Biochemist: The target is putative redox-active disulfide protein 2 from Bacteroidales: MNIMVIGAGCSACSLLYNNTVMAAQELGIDTEIVFEHDISKGLAYEVLQLPALIINDKVAAYGKDLSVDKVKKILEEYV

The starting antibody Fv is: VH: QVQLVESGGGLVQPGGSLRLSCAASGFTFSSSHMSWVRQAPGKGLEWVSAIDKIKGRTYYADSVKGRFTISRDNSKNTLYLQMNSLRAEDTAVYYCARLATLDYNSIELDVWGQGTLVTVSS VL: QSALTQPASVSGSPGQSITISCTGTSSDVGDYTGVSWYQQHPGKAPKLMIYGDSNRPSGVSNRFSGSKSGNTASLTISGLQAGDEADYYCSSFAFGEARMVFGTGTKVEIK

Co-folded model of the target and the binder:
Amino acid sequence: MNIMVIGAGCSACSLLYNNTVMAAQELGIDTEIVFEHDISKGLAYEVLQLPALIINDKVAAYGKDLSVDKVKKILEEYV
Amino acid sequence: QVQLVESGGGLVQPGGSLRLSCAASGFTFSSSHMSWVRQAPGKGLEWVSAIDKIKGRTYYADSVKGRFTISRDNSKNTLYLQMNSLRAEDTAVYYCARLATLDYNSIELDVWGQGTLVTVSS
Amino acid sequence: QSALTQPASVSGSPGQSITISCTGTSSDVGDYTGVSWYQQHPGKAPKLMIYGDSNRPSGVSNRFSGSKSGNTASLTISGLQAGDEADYYCSSFAFGEARMVFGTGTKVEIK
């Protein structure tokens, strides 16, 4: 399982990263969460909005308002 | 042949409603982000709205937010723009366009329709 | 919503080169996606001429070149021809706000 958060350093971007770390810890997922700041990576995944959550090289979620609980539900689909 | 064809433009009174359609052909419509762009007579281009290909999330310019609704029907290869509470300043040619990331360094409109004219006049 | 700033018009003689500027804030030009350029003849739909600051789509003449430095993008048209007389718009995408921004437009005149 590969997990990456793409974001350009905005508060919403840091929040998604932190919520993803928290969600992974609560699920016992022992994978390093990559925080990618190069927005060209987001364009390679063809998202129109950041932040983006990438799991196994696919867009799993994007945009604001991704709570720890929402991220947990998303991560559970990959375990 | 990649093609976008708009329809549904016309004359409408202020406060009225109109629905624009854009028929797509020659590409996998469901695999593309789509957008509406308008141009008032003698004026520049103004981005109006977009709908993404991932989960169908919609995005709007502030000038139309709450009045316009973009939607898509992937089974019909058709993009829509529902325009409500129309104002004189909404008078424009409305273009349907495909959003692309051709080199993964920009987001651009690589395919355009020929436009449909909406006139809002009392 | 801010527009990217372009000169209202630029003119040149046949065979000359001209450059159109497109200036924004760092969040519009320097820190966001690459800049794209569109050509629009009267009564026609816009056509993509440059994307990603400097790339040409298939079928666009190499007389058209793009560049970006700091918060200013530039479109250069070399070997001006009558068919280049049109309006030109730059654009960029504001990822944080999920919206596209166009430039104010530049009319190119052949004199």

Structural biologist: Every structure and binding change we discuss is a computed prediction rather than a measurement.

Biochemist: Numbering each chain sequentially, heavy-chain Ser106 grazes target Leu43, light-chain Tyr32 grazes target Ile39, and light-chain Phe95 lies against target Ile39, Leu43 and Val47 through Leu50. Does heavy-chain S106E with light-chain Y32R+F95W improve recognition?

Structural biologist: No, predicted recognition worsens, and no reliable pose emerges. Tryptophan may be too bulky for that largely hydrophobic patch, and the new charges may suit it poorly.

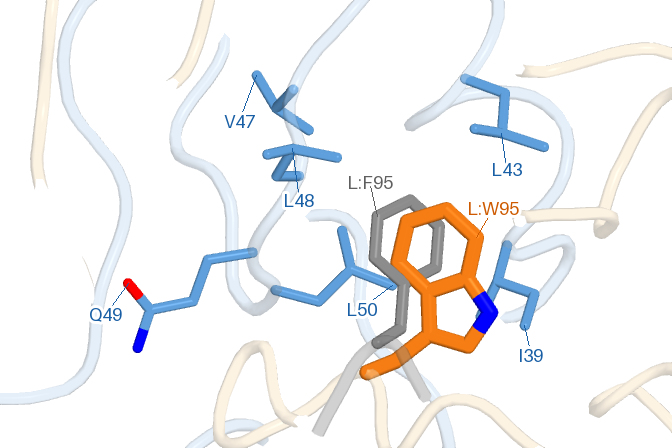
Light-chain F95W beside target Ile39, Leu43 and Val47 through Leu50, with the old side chain gray, the new orange and the target blue. Only one of the repeated predictions is pictured each time, with dashes for its possible hydrogen bonds; the text goes by what most predictions agree on, which may be fewer bonds.

Biochemist: Heavy-chain His33 hydrogen-bonds to target Glu46's backbone and touches Leu48; heavy-chain Lys55 contacts target Tyr62, partly through a backbone hydrogen bond. What is your verdict on heavy-chain H33I+K55W+S106L?

Structural biologist: A major predicted hindrance, leaving the placement uncertain. Isoleucine's side chain cannot replace histidine's hydrogen bond, which may contribute.

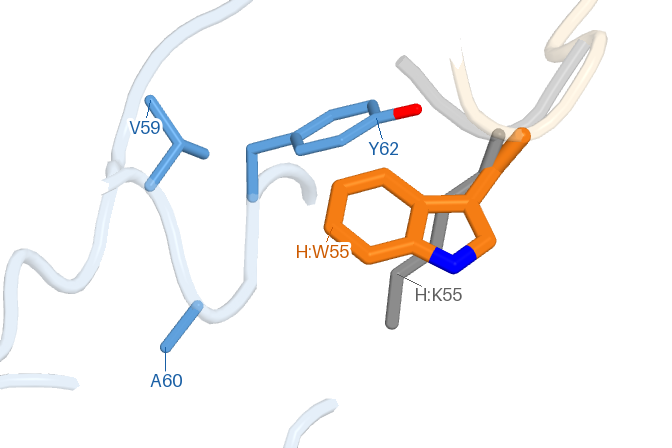
Heavy-chain K55W overlaid on the earlier pose, near target Val59, Ala60 and Tyr62.

Biochemist: Heavy-chain Tyr59 rests on target Leu48 and Gln49, and heavy-chain Tyr104 on target Leu43 and Ala44. Does Y59L+Y104I hurt binding?

Structural biologist: Yes, it badly hurts predicted binding. No dependable complex emerges, but the smaller, branched side chains might not reach surfaces the rings cover.

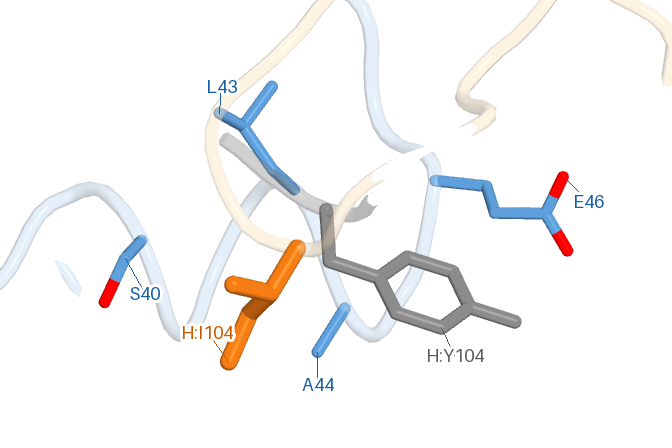
Heavy-chain Y104I overlaid on the earlier pose, near target Leu43 and Ala44.

Biochemist: Heavy-chain Asn105 brushes target Leu43, while light-chain Ala98 sits against target Gln49. Is the binder improved by heavy-chain N105L with light-chain A98D?

Structural biologist: It appears not; modelled binding is far worse, with contacts unresolved. Pressing a charged aspartate into alanine's small space could be costly.

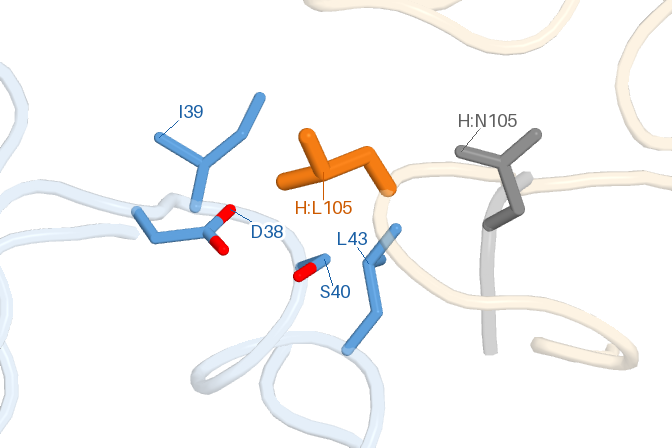
Heavy-chain N105L overlaid on the earlier pose, near target Ile39, Ser40 and Leu43.

Biochemist: Heavy-chain H33F+K55F+Y104F changes the residues meeting target Glu46, Tyr62 and Leu43, respectively. Does it confer better recognition?

Structural biologist: No, computed recognition declines, and the pose is doubtful. Like isoleucine, phenylalanine lacks histidine's hydrogen-bonding nitrogens, so a ring alone may be insufficient.

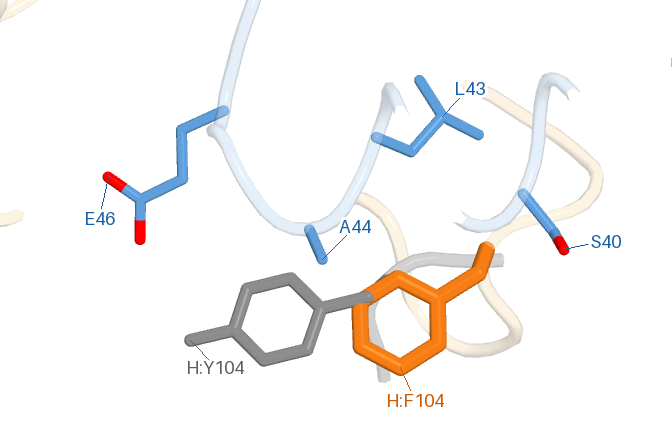
Heavy-chain Y104F beside target Ser40, Leu43, Ala44 and Glu46.

Biochemist: Light-chain Phe93 presses against target Leu48. Is light-chain F93M, with heavy-chain Y104E beside target Leu43 and Ala44, a help or a hindrance?

Structural biologist: A predicted hindrance, without a trustworthy structure. Flexible methionine may cover the leucine less well, and glutamate is an unlikely partner for nonpolar side chains.

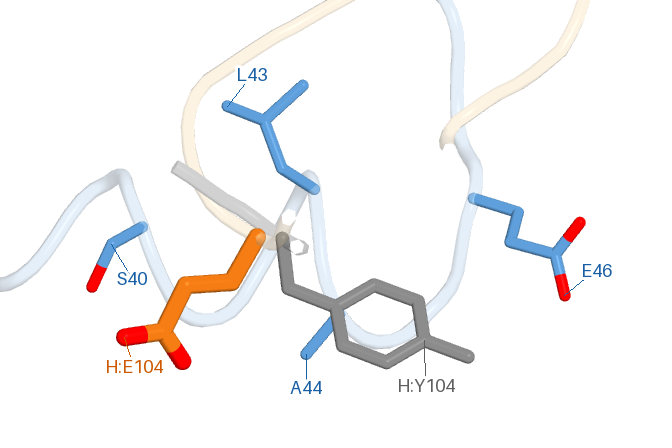
Heavy-chain Y104E beside target Ser40, Leu43, Ala44 and Glu46.

Biochemist: Heavy-chain Ile107 spans target Leu43 and Leu48. Does heavy-chain I107S hurt, combined with light-chain Y32P+F93T+F95Y around the same patch?

Structural biologist: Yes, expected binding drops steeply, and no clear pose remains. Serine and threonine probably strip hydrophobic cover from those leucines, while proline could distort its loop.

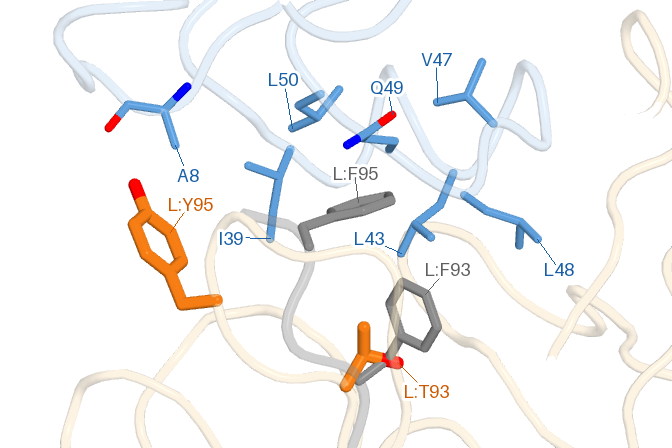
Light-chain F93T+F95Y overlaid on the earlier pose, near target Ile39, Leu43 and Leu48.

Biochemist: Heavy-chain Leu99 just reaches target Leu48, and light-chain Gly96 skims target Lys64. Does heavy-chain L99S with light-chain F93M+G96E improve the binder?

Structural biologist: Apparently not; predicted binding is much weaker. The geometry is uncertain, but thinner packing around target Leu48 may outweigh any attraction between glutamate and lysine.

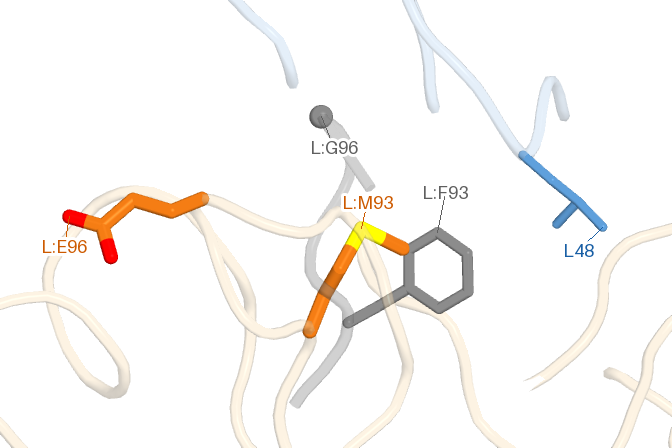
Light-chain F93M+G96E overlaid on the earlier pose, near target Leu48.

Biochemist: Heavy-chain Asp52 touches target Leu48 and Tyr62, hydrogen-bonding to the latter. Does heavy-chain D52G+L99F+N105Q with light-chain F95W improve recognition?

Structural biologist: No, modelled recognition deteriorates sharply, with no convincing arrangement. Glycine removes the hydrogen-bonding side chain, and the larger aromatics may crowd target Leu48.

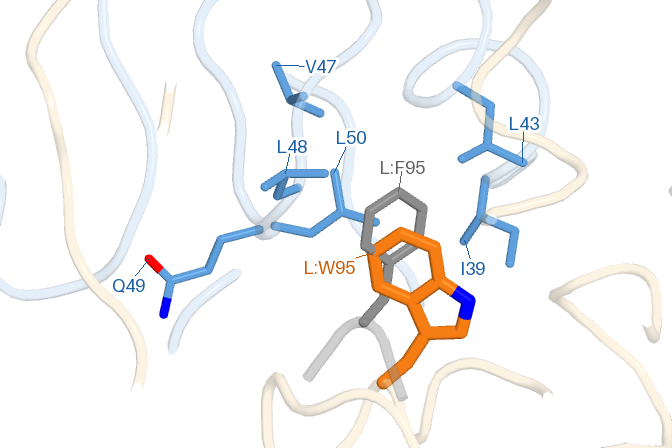
Light-chain F95W overlaid on the earlier pose, near target Leu43, Leu48 and Leu50.

Biochemist: Heavy-chain Arg57 leans on target Tyr62 and hydrogen-bonds to its backbone. Your verdict on heavy-chain R57K+Y104K with light-chain G96S?

Structural biologist: A help, by prediction, so this mutant replaces the start as the incumbent. Heavy-chain Lys57 stays against target Tyr62 but hydrogen-bonds to Gln49. Heavy-chain Lys104 only grazes target Ser40 and Leu43, and light-chain Ser96 brushes target Gln49 and Lys64. The new bond may help, though no mutation is isolated.

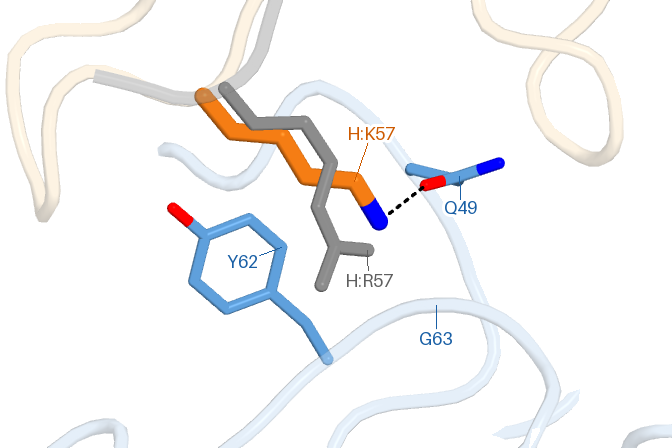
Heavy-chain R57K beside target Gln49, Tyr62 and Gly63.

Biochemist: Heavy-chain Thr101 lightly touches target Leu43 and Glu46. Does heavy-chain T101G hurt, with light-chain F93V replacing the ring against target Leu48?

Structural biologist: Yes, computed binding suffers greatly, and the pose becomes unreliable. Valine may be too short to cover the leucine, and glycine may loosen heavy-chain CDR3.

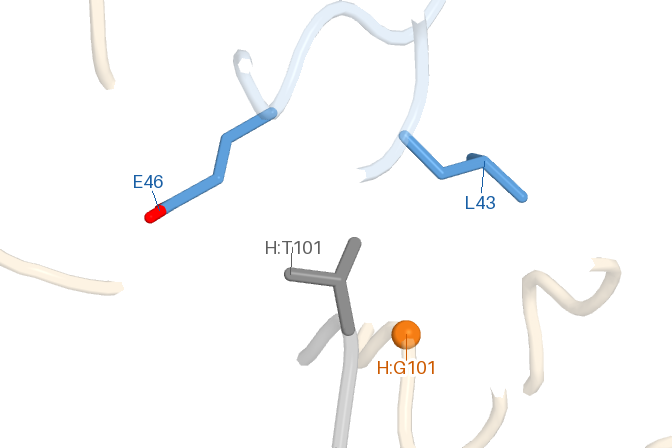
Heavy-chain T101G beside target Leu43 and Glu46.

Biochemist: Heavy-chain D52E+Y59R with light-chain S96L+A98P alters residues contacting target Leu48, Gln49, Tyr62 and, faintly, Lys64. Is the incumbent improved?

Structural biologist: It appears not; predicted binding falls far, leaving no dependable contacts. Glutamate keeps aspartate's charge, but its extra length could misplace the hydrogen bond, and proline might strain light-chain CDR3.

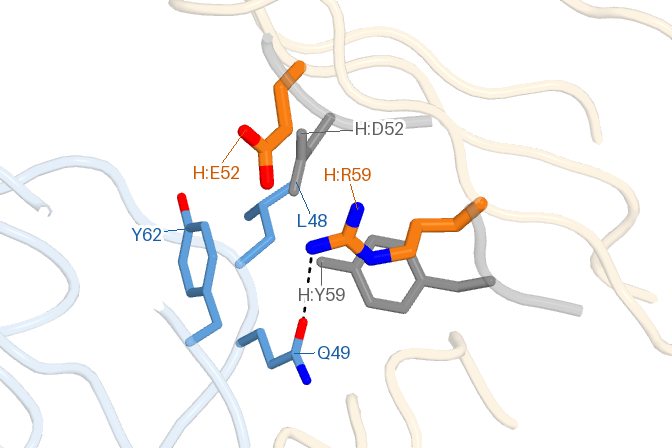
Heavy-chain D52E+Y59R beside target Leu48, Gln49 and Tyr62.

Biochemist: Light-chain Tyr32 still grazes target Ile39, and light-chain Phe95 covers the patch around target Leu48. Does Y32F+F95L confer improved recognition?

Structural biologist: Yes, predicted recognition improves, making this the incumbent. Light-chain Phe32 keeps that faint contact. Light-chain Leu95 nestles against target Ile39, Leu43, Leu48 and Leu50, gaining a backbone-to-backbone hydrogen bond with Leu50. The smaller hydrophobe may let the backbones approach, although the two mutations share the credit.

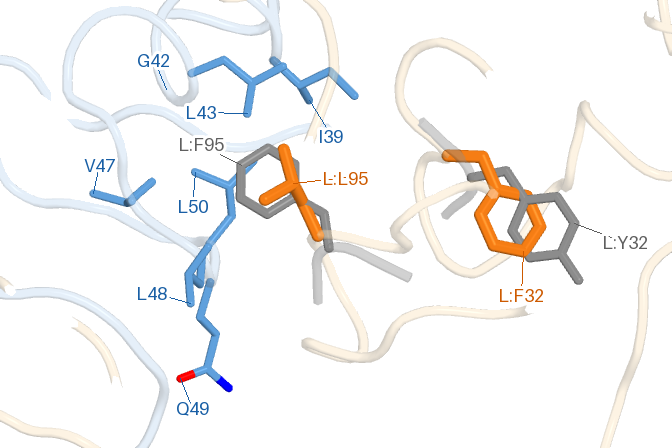
Light-chain Y32F+F95L beside target Ile39, Leu43, Leu48 and Leu50.

Biochemist: Light-chain Asp31 skims target Ala8 and Ile39, while heavy-chain Asp52 still bonds to target Tyr62. Is heavy-chain D52S with light-chain D31Y+F32I a help, a hindrance or neither?

Structural biologist: A large predicted hindrance, and the pose shifts. Heavy-chain Ser52 bonds to target Glu46's backbone instead, light-chain Ile32 meets target Cys10, and light-chain Tyr31 has no stable partner. Heavy-chain His33 and Lys53 trade their hydrogen bond and salt bridge with target Glu46 for bonds to the target backbone at Leu43 and Ala44. The aspartate may help keep the interface aligned.

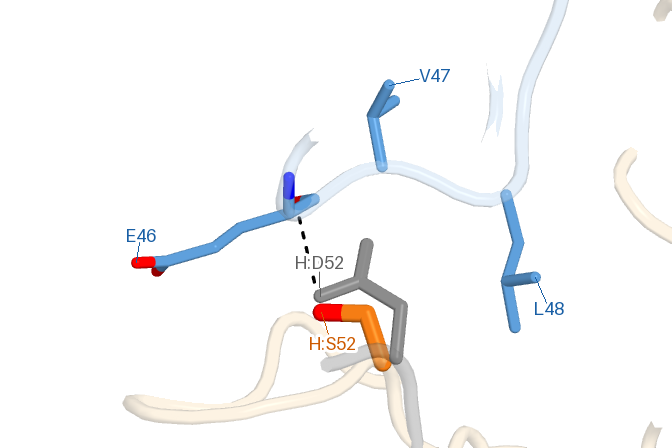
Heavy-chain D52S near target Glu46, Val47 and Leu48, with the old binder overlaid on the new pose.

Biochemist: Heavy-chain Lys57 bonds to target Gln49, heavy-chain Asp103 makes no lasting contact, and light-chain Thr33 touches target Leu43. Does heavy-chain K57R+D103S with light-chain T33I hurt?

Structural biologist: Yes, modelled binding is far poorer. Heavy-chain Arg57 returns to target Tyr62's backbone, and the other two positions keep their roles. Heavy-chain Lys55 loses target Tyr62, and light-chain Leu95 loses target Ile39. Lysine may suit position 57 better, but there are also gains, including a salt bridge from light-chain Glu97 to target Lys64, so contacts don't fully explain the drop.

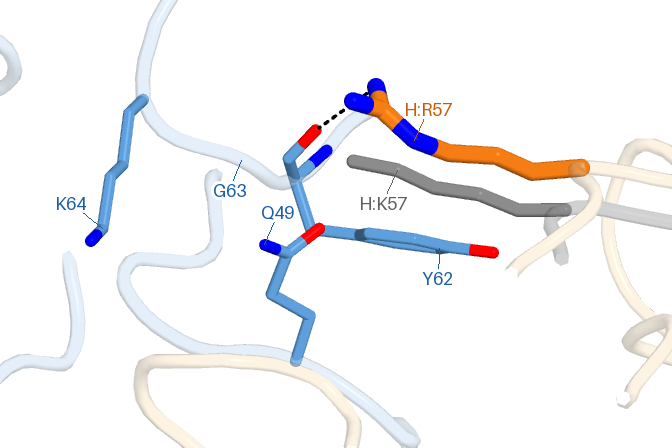
Heavy-chain K57R beside target Gln49, Tyr62, Gly63 and Lys64.

Biochemist: Heavy-chain Ala100 and light-chain Ala94 have no regular target partners, whereas light-chain Asp31 grazes target Ala8 and Ile39, and light-chain Thr33 meets target Leu43. Is the binder improved by heavy-chain A100S with light-chain D31G+T33V+A94D?

Structural biologist: It appears so in the prediction, and this becomes the incumbent. None of the new residues steadily touches the target. Heavy-chain Ile54, Leu99 and Lys104 gain packing against target Val59, Leu48 and Ser40, respectively, while some packing against target Ala44 and Ile39 disappears. The benefit may be indirect, through loop shape.

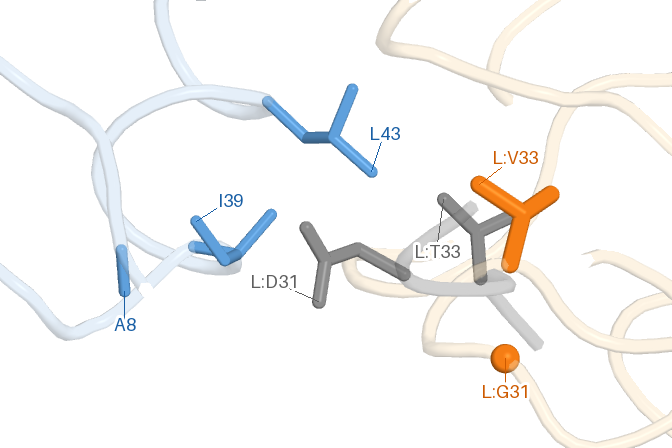
Light-chain D31G+T33V near target Ala8, Ile39 and Leu43.

Biochemist: Heavy-chain D52S with light-chain F93Y+E97Y+A98Y replaces partners of target Tyr62, Leu48, Lys64 and Gln49, respectively. Does recognition improve?

Structural biologist: No, predicted recognition is much worse, without a credible pose. Losing the salt bridge to target Lys64, shortening the aspartate and crowding in tyrosines could all contribute.

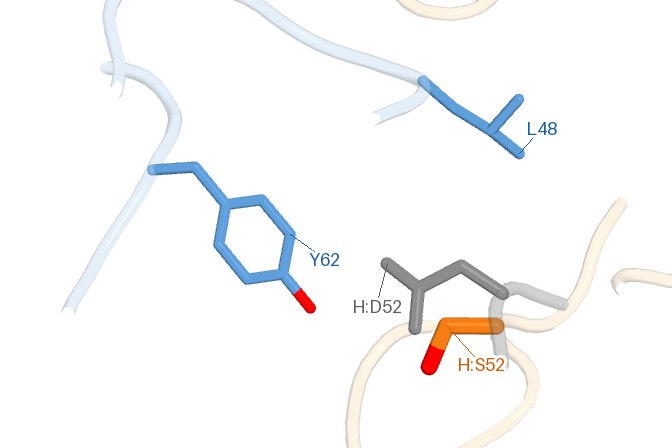
Heavy-chain D52S overlaid on the earlier pose, near target Leu48 and Tyr62.

Biochemist: Which design comes out best?

Structural biologist: The one carrying heavy-chain R57K+A100S+Y104K and light-chain D31G+Y32F+T33V+A94D+F95L+G96S, predicted to bind far better than the start: VH: QVQLVESGGGLVQPGGSLRLSCAASGFTFSSSHMSWVRQAPGKGLEWVSAIDKIKGKTYYADSVKGRFTISRDNSKNTLYLQMNSLRAEDTAVYYCARLSTLDKNSIELDVWGQGTLVTVSS VL: QSALTQPASVSGSPGQSITISCTGTSSDVGGFVGVSWYQQHPGKAPKLMIYGDSNRPSGVSNRFSGSKSGNTASLTISGLQAGDEADYYCSSFDLSEARMVFGTGTKVEIK

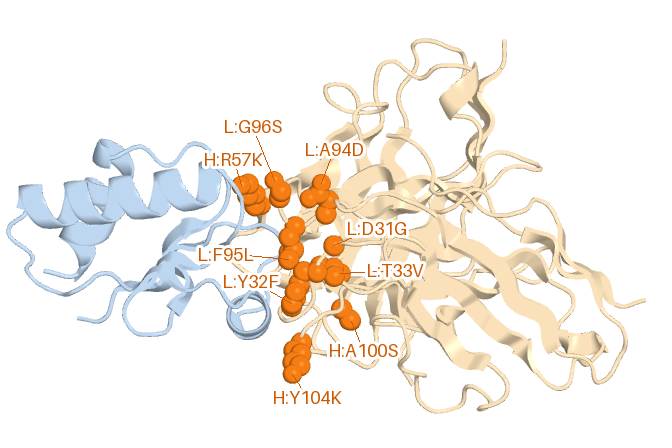
The final complex, with the target pale blue, the binder pale orange and side chains differing from the start as orange spheres.

Biochemist: What does this target want from a binder?

Structural biologist: The predictions favor well-fitted hydrophobic cover for target Leu43 and Leu48, supplied by heavy-chain Leu99 and Ile107 and light-chain Phe32, Phe93 and Leu95. That last position seems to suit a medium-sized side chain that permits backbone pairing with target Leu50.

Around this core, they favor precisely placed polar partners. Heavy-chain His33, Lys53 and Thr101 engage target Glu46; heavy-chain Asp52 and Lys55 hold target Tyr62, with heavy-chain Ile54 packed alongside. Heavy-chain Lys57 and light-chain Ser96 bond to target Gln49, and light-chain Glu97 pairs with target Lys64.

They disfavor mutants that replace heavy-chain His33, Asp52 or Tyr59, replace light-chain Phe93 or the small Ala98, or put larger rings at light-chain position 95. Because every mutant combines mutations, these single-position preferences remain inferences.